Engineer: The site on this YgiT-type zinc finger domain-containing protein mixes hydrophobic side chains with acidic and basic ones, across helices, strands and loops. A nanobody has to cover the greasy parts while satisfying the polar groups beside them.

The target is: MMPFTQCPVCSGELAEKQVEKLLRGGCHTAMICVPAEVCLHCGERLYSQDIVRRFEQIRTKLQRQEVSEFQPLGQSFRVAESGLTYDHA

The starting nanobody is: EVQLVESGGGLVQAGGSLGLSCSASGLDFEYLIMGWYRQAPGKQREFVARIGPSGSTGYADTVKGRFTISRDNAKNTVYLQMNSLKPEDTAVYYCSSFIFRSPEYWGQGTLVTVSS

Predicted structure:
């Protein structure tokens, strides 16, 4: 099979873009920007094997809570479910 | 080691239904486009259906409306539900996995025979 010049799913036009990918592991989420071929019609993203391998490496670090080398991006919050009253602090 | 294993093939009467599955191992399945192809005796292998990681699908015109591709990323499995089968659907059906833009990995195939 020859490589596709169009989206393998819908035959739409592919364009190389930098995309944001969120990766979850354990209780952590990390964001990384990577190049991907993106279908302009259906939105499917094609990642190279090196990029997929990088995703799995990051996910493994997140699962192990090895995040000291990652730059904090912001905060996520869990909404309390314990009742109608919250701490007044 | 990458391994794609098809199952579910068999003999079915025209108008009947059959479900195929393909179990993948050794791959980062959730990021990959998966596909079904088929090859009838004496013919070239032809595209049947493909499914992207986000669930987008594409079908050959000869199977649209009759076949449905789906995936279960938790089980690393892709499925092909075949309804309203015709004798011309008789073929060995192959599961394929893409690397980037190319179908790089193939299963051994599962035979589907549709009799009149």

Analyst: Every structure and binding effect here is computed, not measured. Numbering runs sequentially along each chain, with no antibody scheme. Each design is compared with the incumbent, the best so far.

Engineer: Does the nanobody bind better with F100→Y in CDR3?

Analyst: No, it is predicted to bind about the same. F100 lies against target E37, L46 and Y47. Tyrosine hydrogen-bonds to E37 and packs on L46, Y47 and S48, for no net gain, so the incumbent stays.

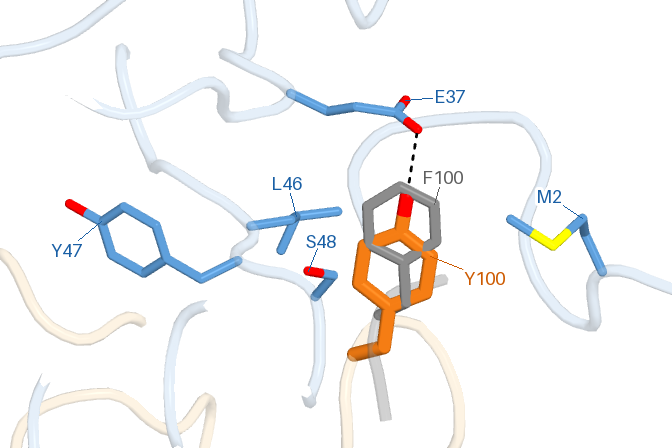
F100→Y near target E37, L46 and Y47, with the old side chain gray, the new one orange and target residues blue. In every panel, a dashed line is a polar contact in that particular model; some don't hold up in repeat predictions, and the text doesn't count them.

Engineer: Determine whether binding rises after G52→P in CDR2.

Analyst: No, predicted binding falls. G52 only grazes target V9 and E44, and the proline design has no reliable pose. The loop may need glycine's small size or backbone freedom.

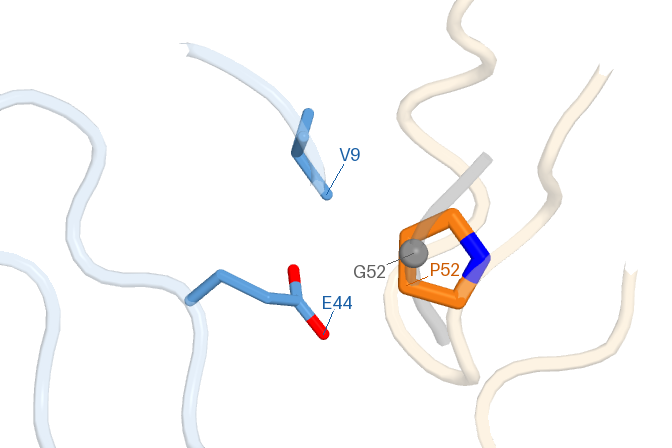
G52→P near target V9 and E44.

Engineer: Do E30→Y in CDR1 and S102→T in CDR3 make a better or a worse binder?

Analyst: Neither; the prediction stays comparable. E30 forms a salt bridge with target R59 but sits near the like-charged E56. Tyrosine trades both for packing on target K21 and a hydrogen bond to the L22 backbone. T102 rests on target P3, which serine only brushes. Neither substitution is kept.

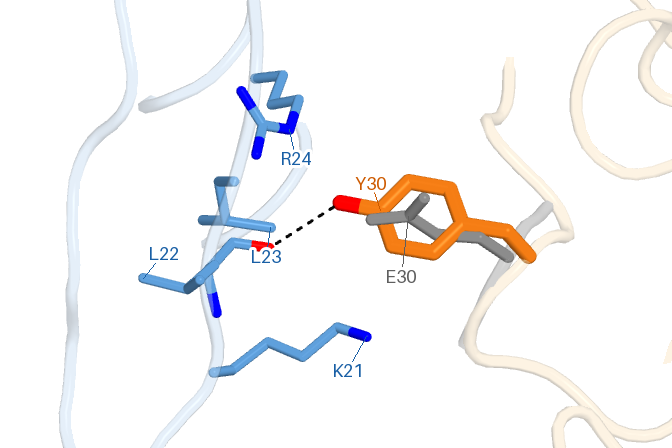
E30→Y near target K21 and L22, with the old binder laid onto the new pose.

Engineer: Comment on whether G58→L in CDR2 favours or disfavours binding.

Analyst: It does neither in the model. Leucine packs on target V9, which glycine hardly reaches, while binder S56 loses its packing on target C42. There seems to be room here, but no reward for hydrophobic bulk.

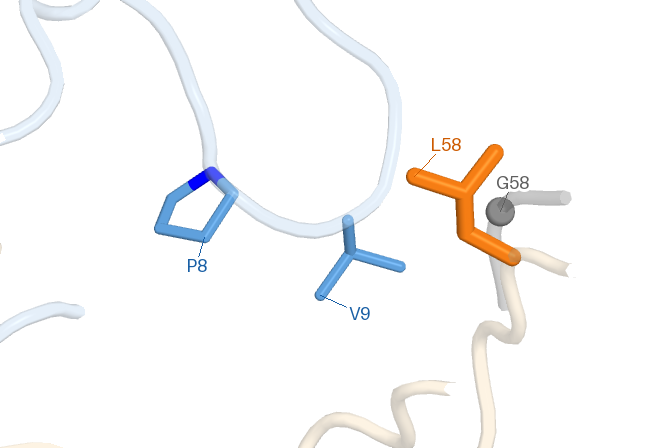
G58→L near target P8 and V9.

Engineer: Is binding better with Y31→G in CDR1?

Analyst: No, it is predicted to be worse. Y31 covers target K21, V52 and F55 and hydrogen-bonds to E56 and R59, suiting a patch that is both greasy and charged. Glycine can do neither job, and no dependable pose emerges.

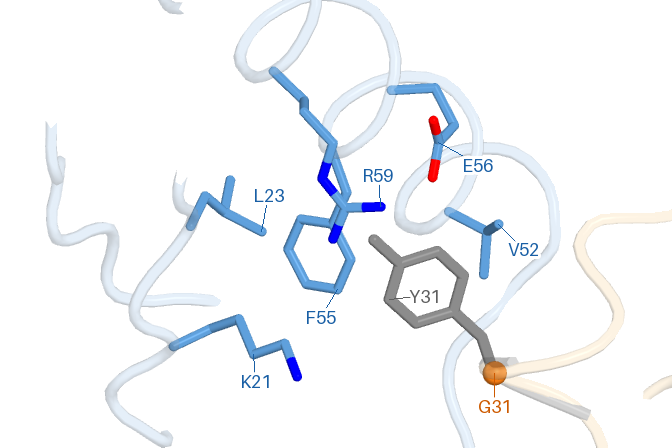
Y31→G laid onto the earlier pose, near target K21, V52, F55, E56 and R59.

Engineer: Does binding rise after R50→Y in CDR2 with P103→Y in CDR3?

Analyst: No, computed binding falls. R50 packs on target F4 and P8 and hydrogen-bonds to the P8 backbone, while P103 touches target M1. The pair leaves the pose uncertain, and their effects cannot be separated.

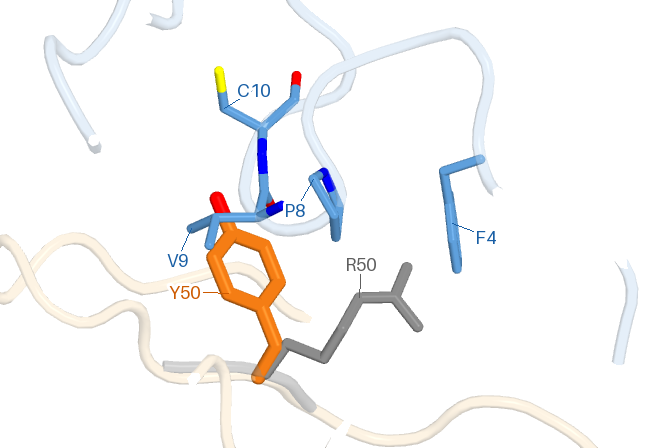
R50→Y laid onto the earlier pose, near target F4, P8 and V9.

Engineer: Assess whether G52→L gives a better or a worse binder.

Analyst: A worse binder, by prediction, with no trustworthy pose. Leucine restricts the backbone less than proline, so crowding beside target V9 and E44 may be a problem they share.

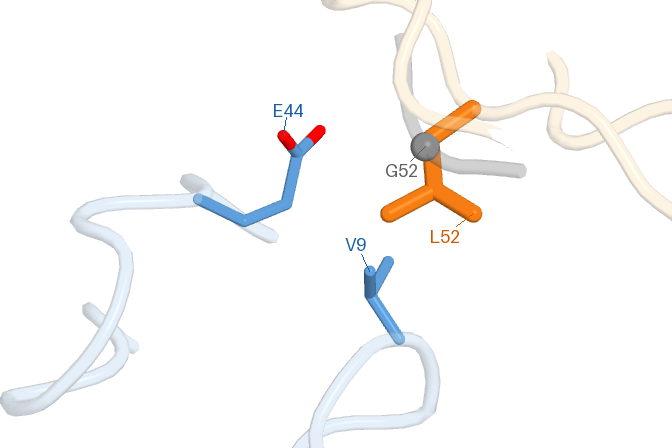
G52→L near target V9 and E44.

Engineer: Does D28→N in CDR1, together with G52→Q, favour or disfavour binding?

Analyst: The pair disfavours predicted binding, and the pose is unresolved. D28 packs on target V52 near the like-charged E56, and asparagine removes that charge. Glutamine at 52 is the likelier cause, given the other replacements there, but it is not isolated.

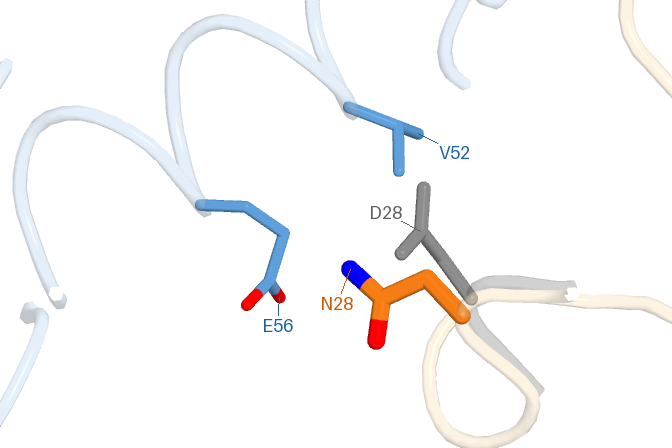
D28→N laid onto the earlier pose, near target V52 and E56.

Engineer: Does S54→R in CDR2 make it bind better?

Analyst: No, modelled binding is about the same. S54 hydrogen-bonds to target E44 through both side chain and backbone. Arginine keeps the backbone bond, packs on G43 and E44 and bonds to the G43 backbone, but approaches the positive target R45. These changes may cancel, and serine stays.

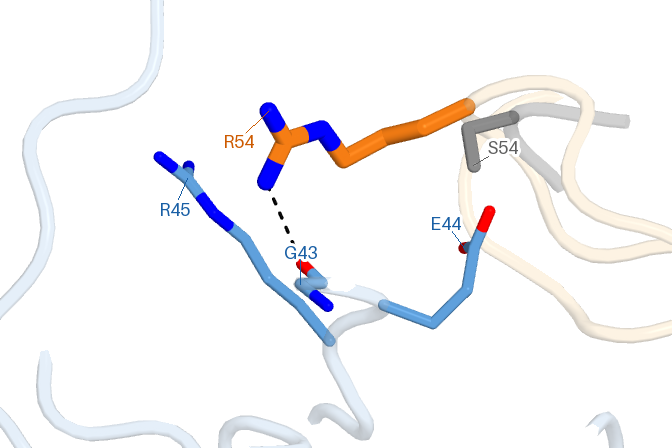
S54→R near target G43, E44 and R45.

Engineer: Determine whether binding rises after P103→L.

Analyst: Yes, predicted binding rises, and this design becomes the incumbent. Proline touches target M1, whereas leucine has no lasting contact. Binder F100 gains target P8 and L14, and binder S56 bonds to the target's C42 backbone, though binder I33 and R50 lose some packing. The benefit looks indirect, perhaps from CDR3 settling differently.

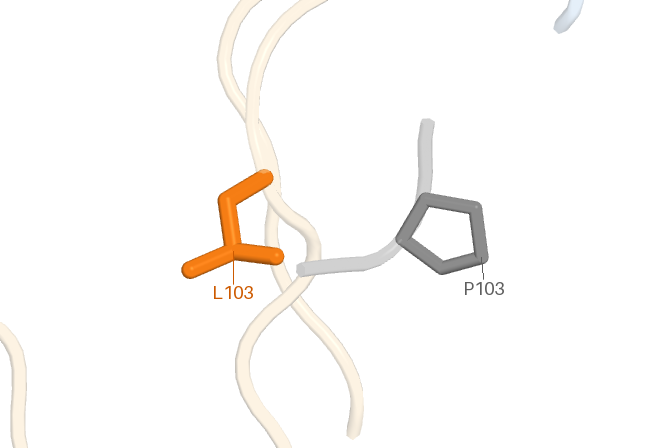
P103→L, with the old binder laid onto the new pose and no target residue close enough to draw.

Engineer: On this incumbent, does F100→Y make a better or a worse binder?

Analyst: A worse one, the model says. F100 now contacts target F4, P8, L14, E37 and L46. Tyrosine gains Y47 but loses P8 and L14, with no hydrogen bond to E37. A hydroxyl tolerated in the earlier setting seems to suit this more hydrophobic one poorly.

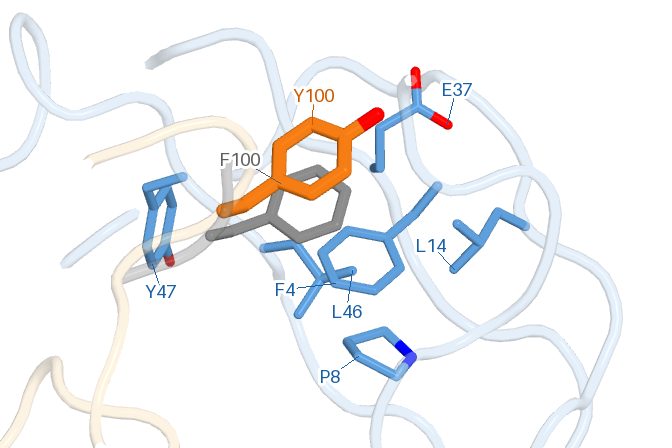
F100→Y near target F4, P8, L14, E37, L46 and Y47.

Engineer: Comment on whether D28→S with G58→S favours or disfavours binding.

Analyst: It favours predicted binding, and both join the incumbent. S28 gives up packing on target V52 but turns a likely repulsion from E56 into a hydrogen bond. S58 bonds to the backbone of target V9, while binder S56 loses its bond to target C42. This design alone cannot divide the credit.

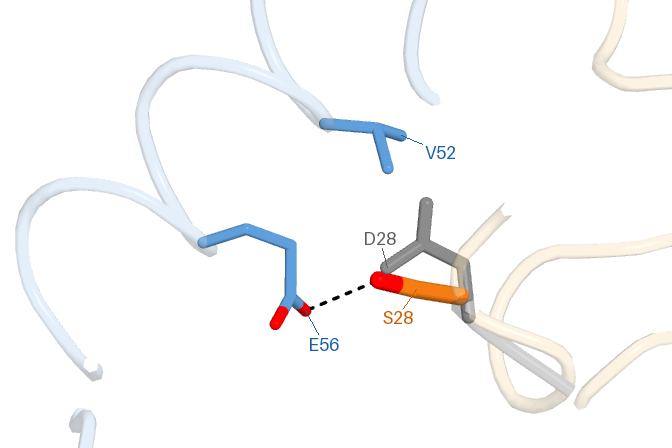
D28→S near target V52 and E56.

Engineer: Is binding better with S56→W in CDR2 and R101→T in CDR3?

Analyst: No, it is predicted to be far worse, with no credible pose. S56 fits against target C42 and hydrogen-bonds to E44, and R101 packs on target F4. Tryptophan may crowd the serine's site, or threonine may be too short; either could be responsible.

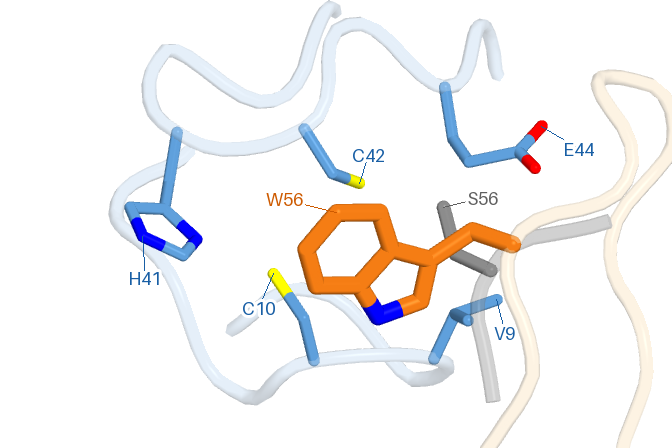
S56→W near target V9, C42 and E44.

Engineer: Does binding rise after E30→Y with F100→I?

Analyst: No, computed binding falls sharply, and no pose is convincing. The pair removes E30's salt bridge to target R59 and the ring lying on target P8, L14, E37 and L46. E30→Y is tolerated in an earlier pair, so I suspect branched isoleucine cannot replace that flat ring, though it is never tried alone.

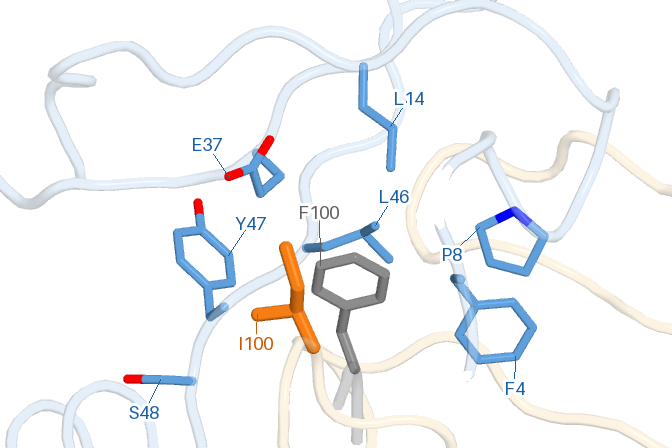
F100→I near target P8, L14, E37 and L46.

Engineer: Assess whether reverting S58→G gives a better or a worse binder.

Analyst: Neither; predicted binding stays comparable, and the incumbent keeps serine. Losing the hydrogen bond to the target's V9 backbone costs little, which points to D28→S as the main source of their joint gain.

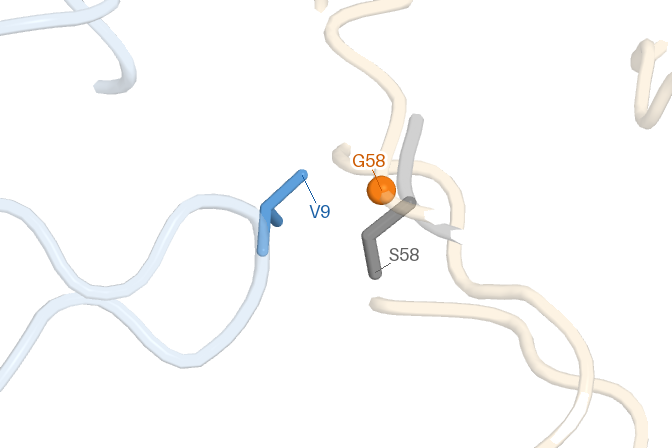
S58→G near target V9.

Engineer: Does Y31→S favour or disfavour binding?

Analyst: It strongly disfavours binding in the model. Tyrosine spans target K21, Y47, V52 and F55, whereas serine reaches only Y47. Binder F100 also loses target P8 and L14, despite some new packing elsewhere. Together with the glycine result, this suggests the position needs the ring's breadth, which a hydroxyl alone cannot supply.

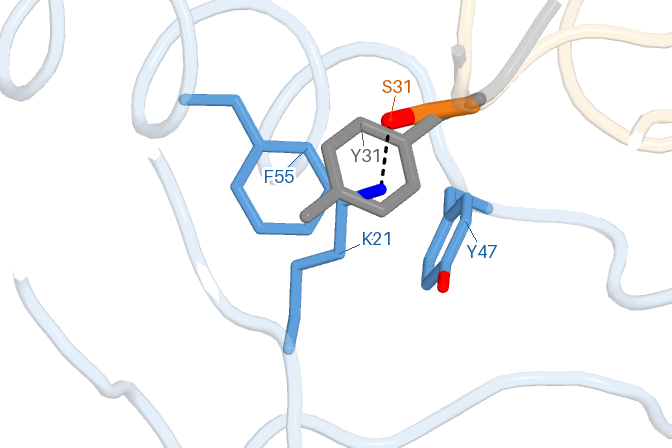
Y31→S near target K21, Y47 and F55, with the old binder laid onto the new pose.

Engineer: Does it bind better with G52→R?

Analyst: No, the prediction is far worse, without a settled pose. Arginine could in principle pair with target E44, but this position seems to reject every side chain tried, whether for space or backbone shape.

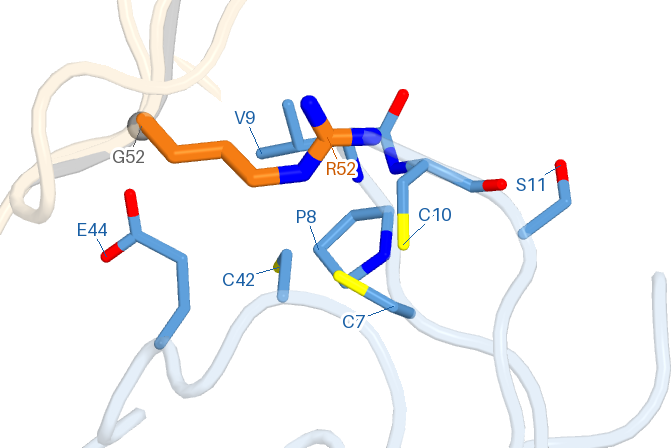
G52→R laid onto the earlier pose, near target P8, V9, C42 and E44.

Engineer: Determine whether binding rises after L32→S in CDR1.

Analyst: Yes, modelled binding rises, giving a new incumbent. Neither leucine nor serine holds a contact with the target. Binder S56 regains its hydrogen bond to the target's C42 backbone, but the contacts do not explain how.

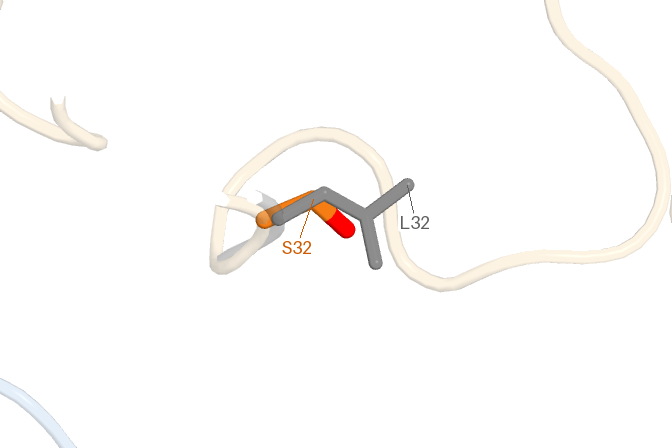
L32→S, with no target residue close enough to draw.

Engineer: Do I99→T and R101→N, both in CDR3, make a better or a worse binder?

Analyst: A far worse binder, by prediction. I99 packs on target Q49 and V52, and threonine loses both. R101 packs on and hydrogen-bonds to target T5, whereas asparagine touches P3 instead. Binder F100 slips from target P8 toward P3 and F4, suggesting a displaced loop that neither substitution can be blamed for alone.

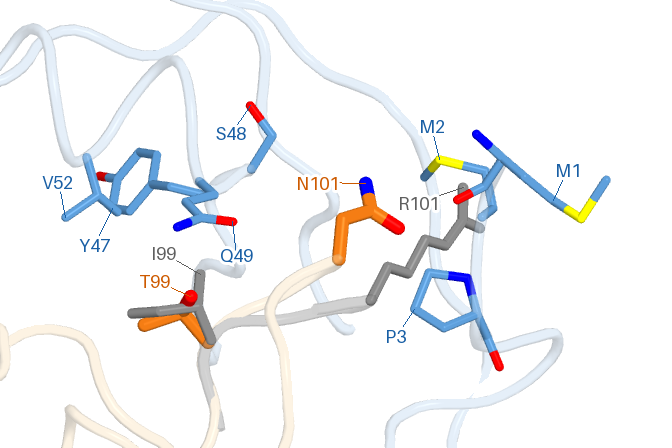
I99→T and R101→N near target P3, Q49 and V52.

Engineer: Which design is best overall?

Analyst: The one carrying D28→S, L32→S, G58→S and P103→L. It is predicted to bind far better than the start, with moderate confidence in the interface, although S28's bond to target E56 does not persist in its model.

Its sequence is: EVQLVESGGGLVQAGGSLGLSCSASGLSFEYSIMGWYRQAPGKQREFVARIGPSGSTSYADTVKGRFTISRDNAKNTVYLQMNSLKPEDTAVYYCSSFIFRSLEYWGQGTLVTVSS

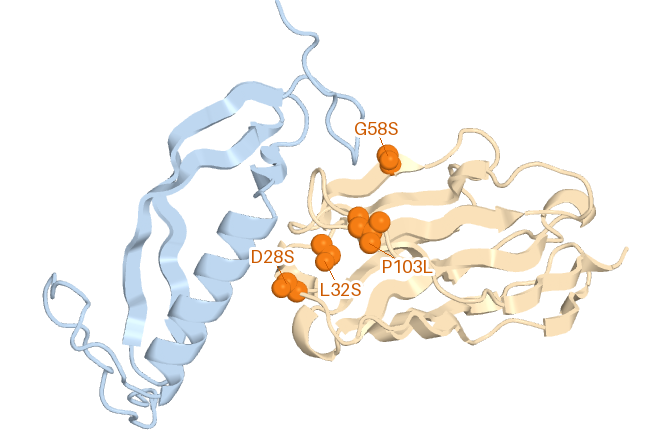
The final complex, with the target pale blue, the binder pale orange and side chains that differ from the start as orange spheres.

Engineer: So what does this target want from a binder?

Analyst: The predictions favour two aromatic anchors: tyrosine at 31 across target K21, Y47, V52 and F55, and phenylalanine at 100 on target P8, L14, E37 and L46. In CDR2 they favour glycine at 52, with binder S54, G55 and S56 hydrogen-bonding to target E44. Binder R50, I99 and R101 look worth keeping, though that evidence, like that for S56, comes from paired substitutions.

They also favour neutral serine over aspartate at 28, near target E56, and serine at 32 and leucine at 103, which seem to act indirectly. Positions 54 and 58 tolerate the changes tried. What they disfavour is shrinking Y31, replacing F100 in its final setting, or adding a side chain at 52.